Student: One serine stands out at this site, in the motif where carrier proteins typically attach their phosphopantetheine arm. The target is the phosphopantetheine-binding protein from Chthoniobacter: MATQPIPQQGTLEQQLVQLVSERLLETQPGFNADSNLYDSGLDSMAIMQFLILIEEEYGVALPEGELTRQNFSTVRSVAGLVRARISPSA

The starting design is a 69-residue minibinder: SLEGYSPFERELIPLVRLMRMGRASMRELEEAGASEEAKEEAKEQFLEAGKEISDEDPEGHERFLKILQ

Folding the sequences together gives this model.
């Protein structure tokens, strides 16, 4: 718990919210999966860091065609992209 | 090519490509048993390339450094 990079418990959205708040952005109280990431400080460099963390934690690399402003607006949108790559048969 | 991409993607995609190339290079250095000095030199080279791409974002530059550490 205290030493893990992110918790592996909860929904993918919850895991990514925690990953963002612990390792990516300085978030405000109440930050959740629907919070606007750009309002929380997301930019191109943070997106690169986010992609690295996703690759390290889930073993997936999001293709360039999915790296749009809209897709990175919230954790929920990013979780959808990651979920599709973890379990494409679902 | 970056045809059809918005200004956002035109900035982001080259950085993502550089980041992925840099990480692959770091992996190759690890597999070859490279010294810490050689790995630091490689990080500096990718950092310098990142400056060239994101020249107008000085805070982004420092965070790019952290990504490669």
């Amino acid at each position: 718990m205290a030493t893990q990079p992110i918790p592996q418990q909860g929904t993918l959205e919850q895991q990514l919210v925690q990953l963002v708040s612990e390792r990516l952005l300085e978030t405000q109280p109440g930050f959740n999966a629907d919070s606007n990431l750009y309002d929380s400080g997301l930019d191109s460099m943070a997106i690169m860091q986010f992609l690295i963390l996703i690759e390290e934690e889930y073993g997936v690399a999001l293709p360039e065609g999915e790296l749009t402003r809209q897709n990175f607006s919230t954790v929920r949108s990013v979780a959808g992209l990651v979920r599709a790559r973890i379990s494409p048969s679902a | 090519s970056l045809e059809g991409y918005s200004p956002f993607e035109r900035e982001l995609i080259p950085l993502v490509r550089l980041m992925r190339m840099g990480r692959a290079s770091m992996r190759e250095l690890e597999e070859a048993g490279a010294s810490e000095e050689a790995k630091e030199e490689a990080k500096e080279q990718f950092l310098e390339a990142g400056k060239e791409i994101s020249d107008e974002d000085p805070e982004g530059h420092e965070r790019f450094l952290k990504i490669l550490q």

How does it meet that serine?

Tutor: Every complex here is a computed model, and every binding outcome is a prediction drawn from it, not a measurement. The serine is the target's S44, beside a nonpolar patch formed by M45, I47, M48, L51, I52 and L67. The binder's first helix lays F8, L12, I13, L15, V16 and M19 along this patch, while its R17, R20 and R23 form salt bridges with the target's E64, E55 and E56, respectively. The binder's third helix adds R63, F64 and I67.

Student: What happens with E9R in the first helix and F64L in the third?

Tutor: Predicted binding is about the same. Binder E9 rests against target T68, whereas the arginine hydrogen-bonds to the backbone of target E64 and L67. The smaller leucine only grazes target M45 and M48, where the phenylalanine packs, and binder R20 loses its salt bridge. Gains and losses may cancel. The starting design remains the current lead.

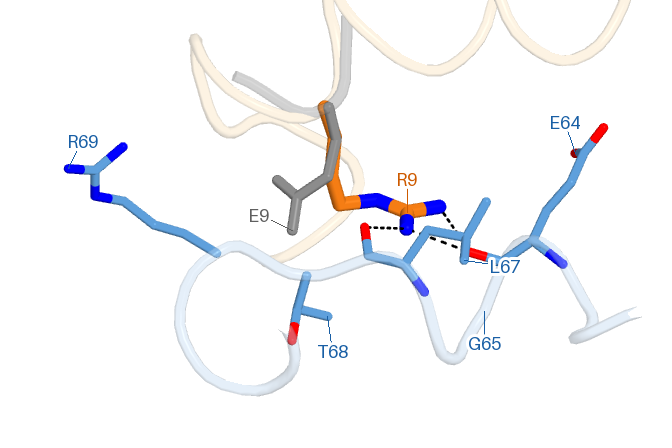
Binder edit E9R near target E64, L67 and T68, with the old side chain gray, the new one orange and target residues blue. Here and below, any dashes link polar atoms that lie close in one sampled model; the text counts only contacts that most of the models share.

Student: And E9D, L12T and R20E, with S54T in a loop?

Tutor: This candidate is predicted to bind far more weakly, and it has no reliable placement from which to read contacts. In the current lead, L12 lies against target S44 and I47, and R20 engages target E55 and the backbone of L62. Threonine offers less nonpolar surface and glutamate could repel E55, though neither edit is isolated.

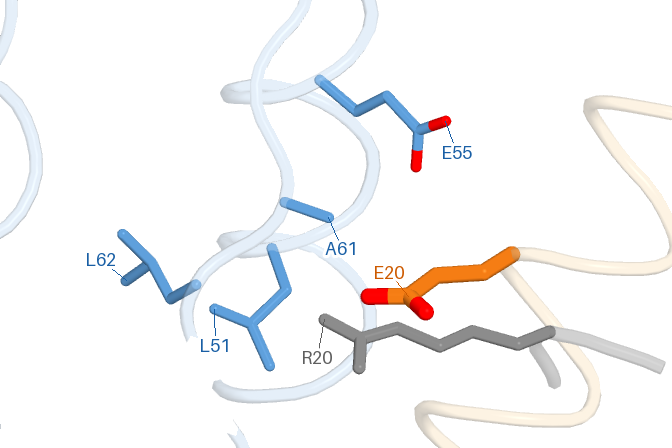
Binder edit R20E with target L51, E55, A61 and L62.

Student: What about R23I alone, further along the first helix?

Tutor: It is predicted to bind more weakly. Arginine and isoleucine both pack against target I52, but only arginine pairs with target E56. Since the packing survives, the missing charge is the likely cost.

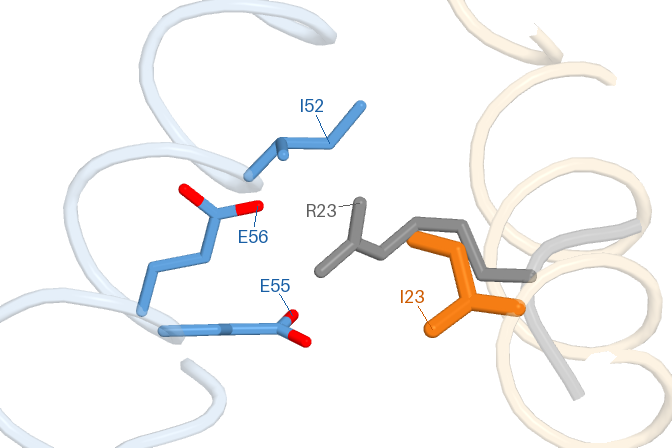
Binder edit R23I beside target I52, E55 and E56.

Student: How does M19E fare alongside I53N in the second helix?

Tutor: The prediction is weaker binding. Binder M19 covers target L51 and I52; the glutamate meets M48 and I52 and brings a negative charge close to target E55, probably an uncomfortable setting. Binder V16 and R23 also lose some packing, although binder E11 gains a hydrogen bond to target S44. Binder position 53 makes no lasting contact either way.

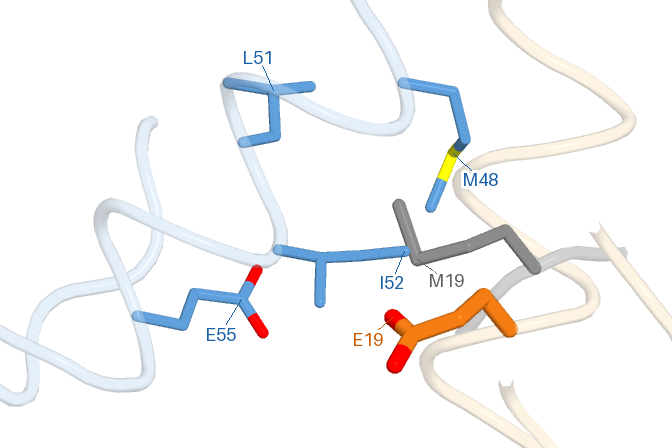
Binder edit M19E among target M48, L51, I52 and E55.

Student: What do E9I and L12G do together?

Tutor: The candidate is expected to bind far more weakly, with no dependable pose. Glycine removes the side chain that fits against target S44 and I47, and it tends to destabilize helices. That makes L12G a reasonable suspect, but the change beside target T68 may contribute.

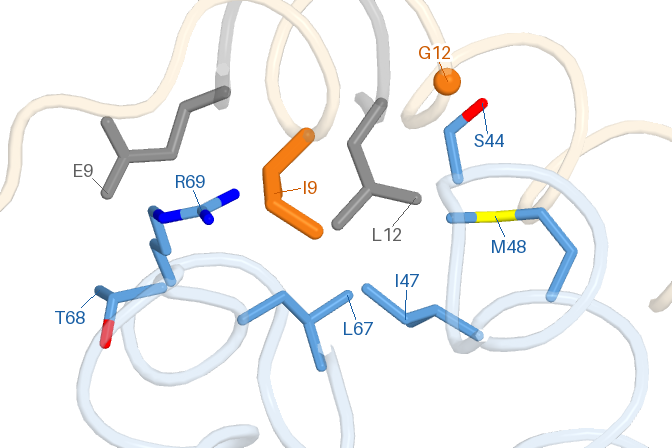
Binder edits E9I and L12G with target S44, I47 and T68.

Student: Suppose the first helix takes E9H, L12Y, I13H and M19F.

Tutor: Modelled binding is far weaker, and the new contacts are uncertain. The original side chains span the site, from target T68 and L67 through I47 to L51 and I52. Rigid rings may fit that surface poorly, but their separate effects are unknown.

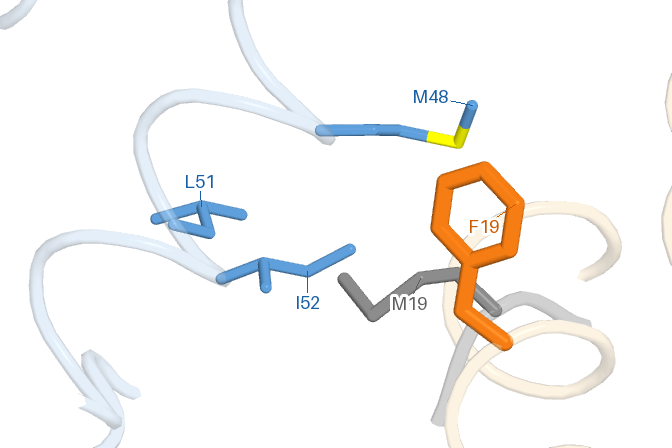
Binder edit M19F, laid onto the earlier design's pose, with target M48, L51 and I52.

Student: And I67N, in the third helix?

Tutor: It is predicted to bind about as tightly as the current lead, which stays. The isoleucine packs against target M48 and I52, while the polar asparagine only brushes Q49 and I52. That packing appears dispensable.

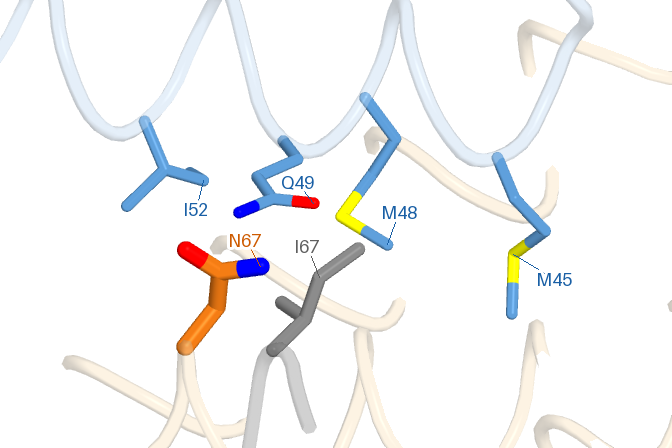
Binder edit I67N near target M48, Q49 and I52.

Student: What comes of two lysines, E9K and R17K?

Tutor: This candidate is predicted to bind more weakly. Binder K9 keeps only a faint touch on target L67 and T68. Binder K17 still lies against target E64 but lacks the arginine's salt bridge. Lysine keeps the charge without arginine's reach or forked hydrogen-bonding group, which may matter here, though either edit could be responsible.

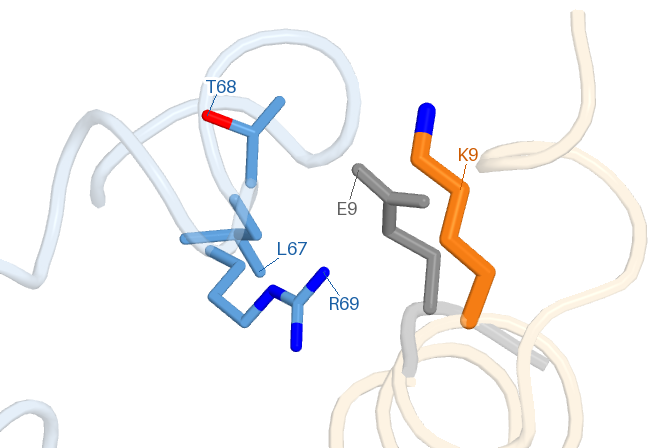
Binder edit E9K beside target L67, T68 and R69.

Student: How about R17H with I67W?

Tutor: Much weaker binding is predicted, and the binder finds no convincing position. Histidine is short and mostly neutral, so it probably cannot replace the salt bridge to target E64. Tryptophan might also crowd target M48 and I52, where the isoleucine sits.

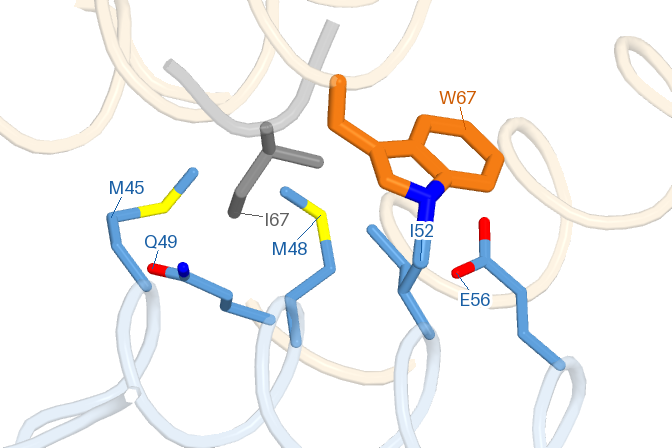
Binder edit I67W with target M45, M48, Q49 and I52.

Student: What if F8A, E11G, L15A and S54A come together?

Tutor: The candidate is expected to bind more weakly, and its pose is unresolved. In the current lead, F8 nestles among target Y38, I47, T68 and R69, and L15 covers target M45 and M48, while binder E11 and S54 make only glancing contact. Losing the two large nonpolar side chains is a plausible cause.

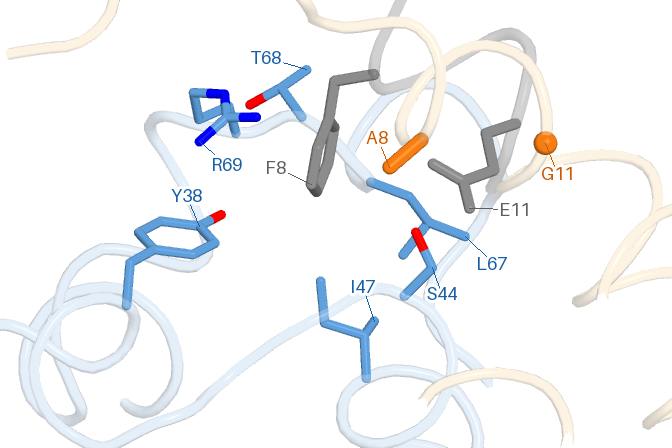
Binder edits F8A and E11G, laid onto the earlier design's pose, with target Y38, S44, I47, T68 and R69.

Student: And E28A in the first helix with G50H in the second?

Tutor: This one is predicted to bind more tightly, and it becomes the current lead. Binder position 28 has no steady contact before or after. The histidine just reaches target M45, which the glycine does not, while binder F64 loses its packing against target M48. These contacts do not explain the gain. Both edits could favor helix formation, but that is an inference.

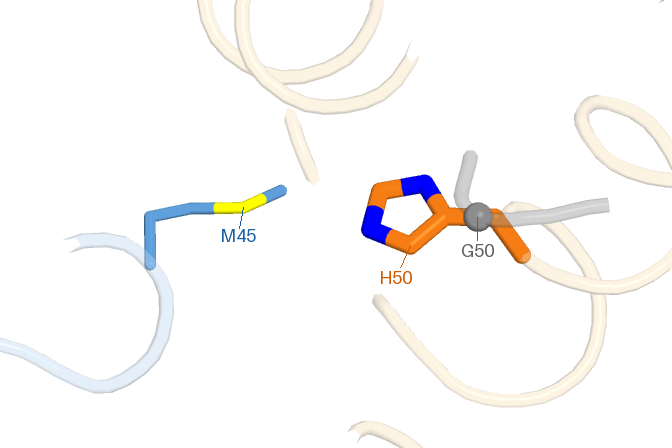
Binder edit G50H next to target M45.

Student: On that background, what do Y5G, F8M, R20M and F64Y give?

Tutor: Far weaker predicted binding, without a trustworthy pose. Binder Y5, in the opening loop, and F64 touch the target only lightly in the current lead. Suspicion therefore falls more on losing the F8 ring beside target Y38 and the R20 charge beside target E55.

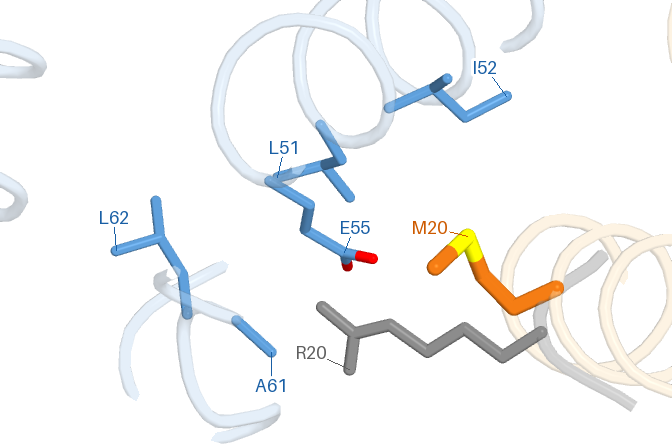
Binder edit R20M, laid onto the earlier design's pose, with target L51, E55 and L62.

Student: What about R20A with R63S?

Tutor: The candidate is predicted to bind far more weakly. Alanine gives up both the salt bridge to target E55 and the hydrogen bond to the L62 backbone. Serine loses the other arginine's bridge to target D43 and scarcely reaches M45. Binder M19 also slips off target L51. This pair alone cannot tell us which arginine matters more.

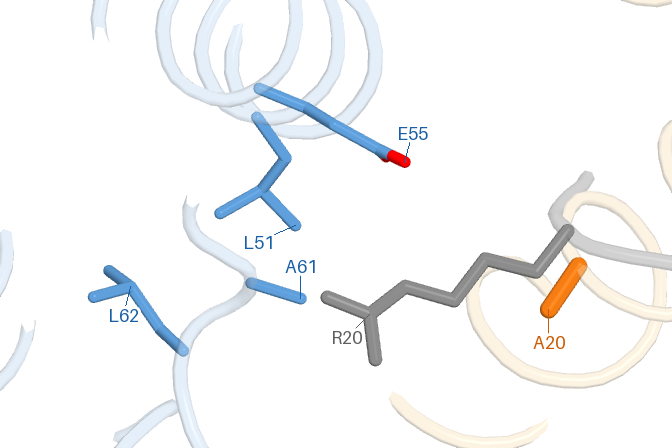
Binder edit R20A near target L51, E55 and L62.

Student: And R63M by itself?

Tutor: Predicted binding is essentially unchanged, so the edit is not kept. Methionine loses the bridge to target D43 but still packs against M45, and both it and binder I67 pick up target Q49. That bridge seems replaceable when packing remains. This points toward R20A in the previous candidate, although the serine's lost packing could count too.

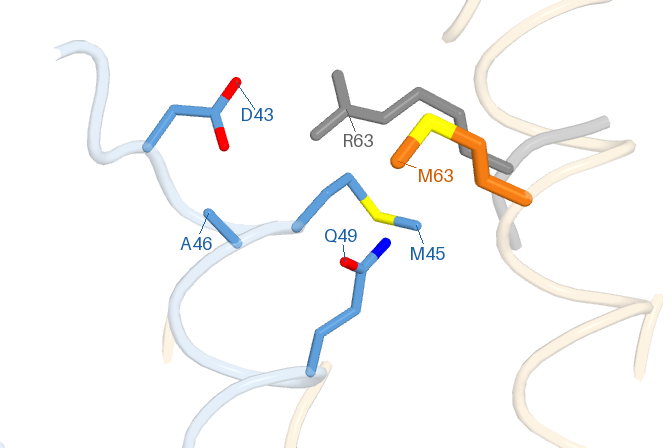
Binder edit R63M with target D43, M45 and Q49.

Student: What does I67G do?

Tutor: It is predicted to bind more tightly and is carried into the current lead. Glycine gives up the isoleucine's packing against target M48 and I52, keeping just a trace of contact with I52. Elsewhere, binder E11 settles against target S44, and binder M19 leaves target L51. With asparagine tolerated here too, a large side chain looks unnecessary; removing it may let the first helix seat differently.

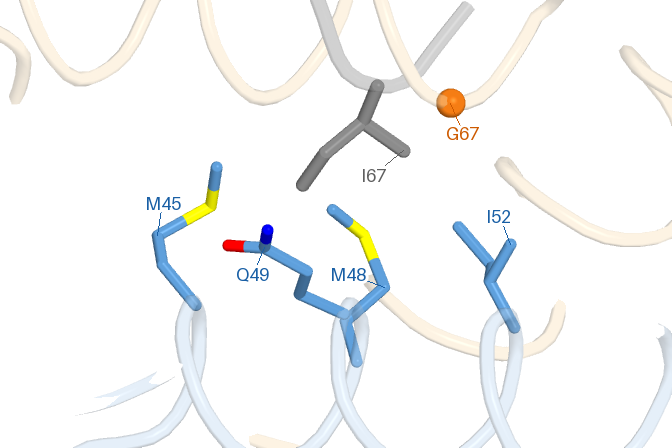
Binder edit I67G beside target M45, M48 and I52.

Student: How do Y5R, S25R, G60K and Q69N fare?

Tutor: Tighter binding is predicted, and all four join the current lead. Binder K60, in the third helix, packs against target M45, which the glycine hardly reaches. Binder R5 loses the tyrosine's hydrogen bond to target E64 and only skims E64 and G65, while binder positions 25 and 69 stay out of steady contact. Binder E11 gains a hydrogen bond to target S44, and binder I13 loses target L67. The new packing, or added positive charge near an acidic target, may help, but no single edit can take the credit.

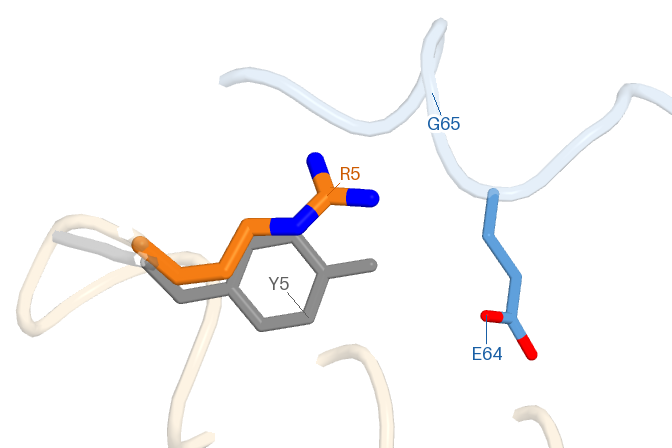
Binder edit Y5R near target E64 and G65.

Student: What about L15I, in the first helix?

Tutor: Computed binding holds about level, and the leucine stays. It contacts target S44, M45 and M48, while isoleucine keeps just the two methionines. A similarly sized nonpolar side chain apparently does much the same job.

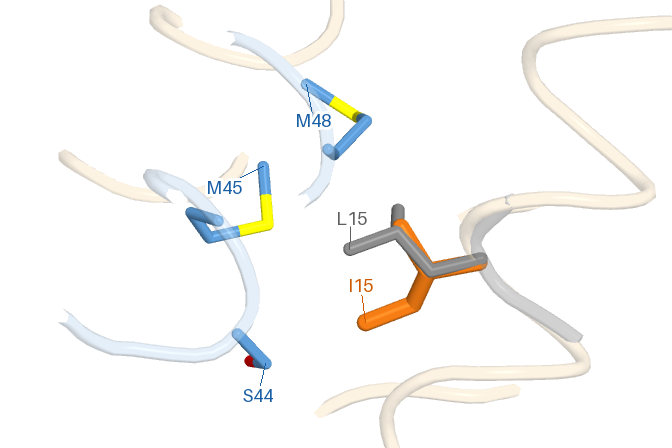
Binder edit L15I with target S44, M45 and M48.

Student: And M19I with S54V?

Tutor: That candidate is predicted to bind more weakly. Isoleucine meets target M48 and I52, as methionine does, and binder position 54 has no stable contact in either form. However, target M48 loses binder L15 and gains binder F64. The branched isoleucine may disturb neighboring packing, though an effect of valine on the loop is also possible.

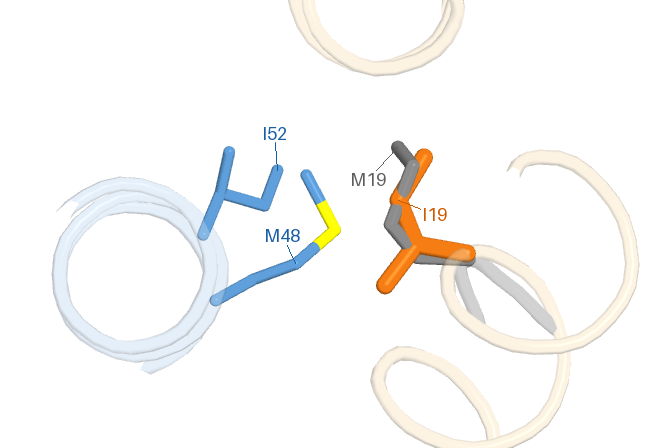
Binder edit M19I beside target M48 and I52.

Student: What happens with E9M, L12N, R20L and F64Y?

Tutor: The candidate is expected to bind far more weakly, and no clear pose emerges. Asparagine puts a polar group where binder L12 meets target I47, and leucine cannot reproduce the bonds from binder R20 to target E55 and L62. Both are plausible causes, though entangled with the other edits.

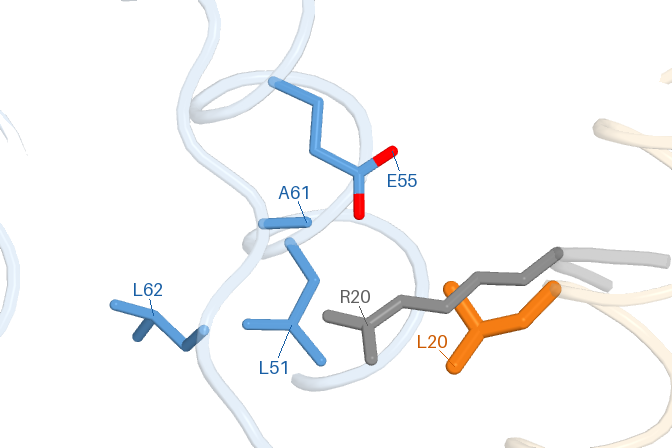
Binder edit R20L, laid onto the earlier design's pose, with target L51, E55 and L62.

Student: Which design comes out best overall?

Tutor: The current lead, carrying Y5R, S25R, E28A, G50H, G60K, I67G and Q69N. It is predicted to bind far more tightly than the start, with a confidently modelled interface. Its sequence is: SLEGRSPFERELIPLVRLMRMGRARMRALEEAGASEEAKEEAKEQFLEAHKEISDEDPEKHERFLKGLN

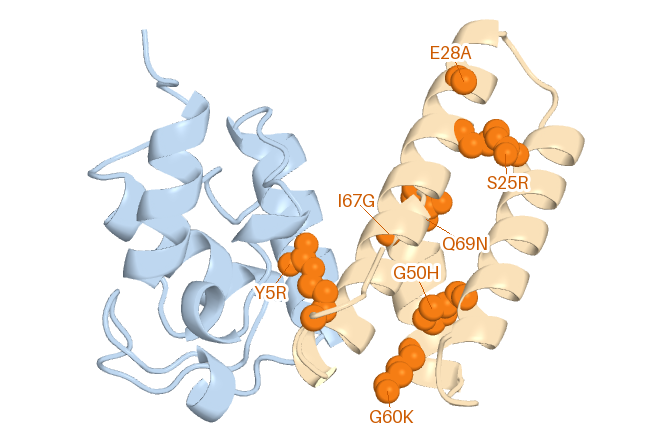
The whole final complex, with the target pale blue, the binder pale orange and side chains that differ from the start as orange spheres.

Student: So what does this target want from a binder?

Tutor: The predictions favor a helix with a nonpolar face flanked by arginines. On the binder, that means aromatic F8 by target Y38, aliphatic L12 and V16 over target I47, L51 and L67, leucine or isoleucine at position 15, and flexible M19 over target M48 and I52. Binder R17, R20 and R23 answer the target's E64, E55 and E56, and binder E11 hydrogen-bonds to target S44. Support for R23 is direct; for F8, L12, R17, M19 and R20 it comes from combined edits, and for V16 from contacts alone.

The predicted gains come from around that face, with glycine at binder position 67 and sets of edits that bring H50 and K60 near target M45. The predictions discourage stripping the first helix of its interface arginines, placing an acid near target E55, shrinking binder F8, or making binder position 12 tiny, polar or bulky.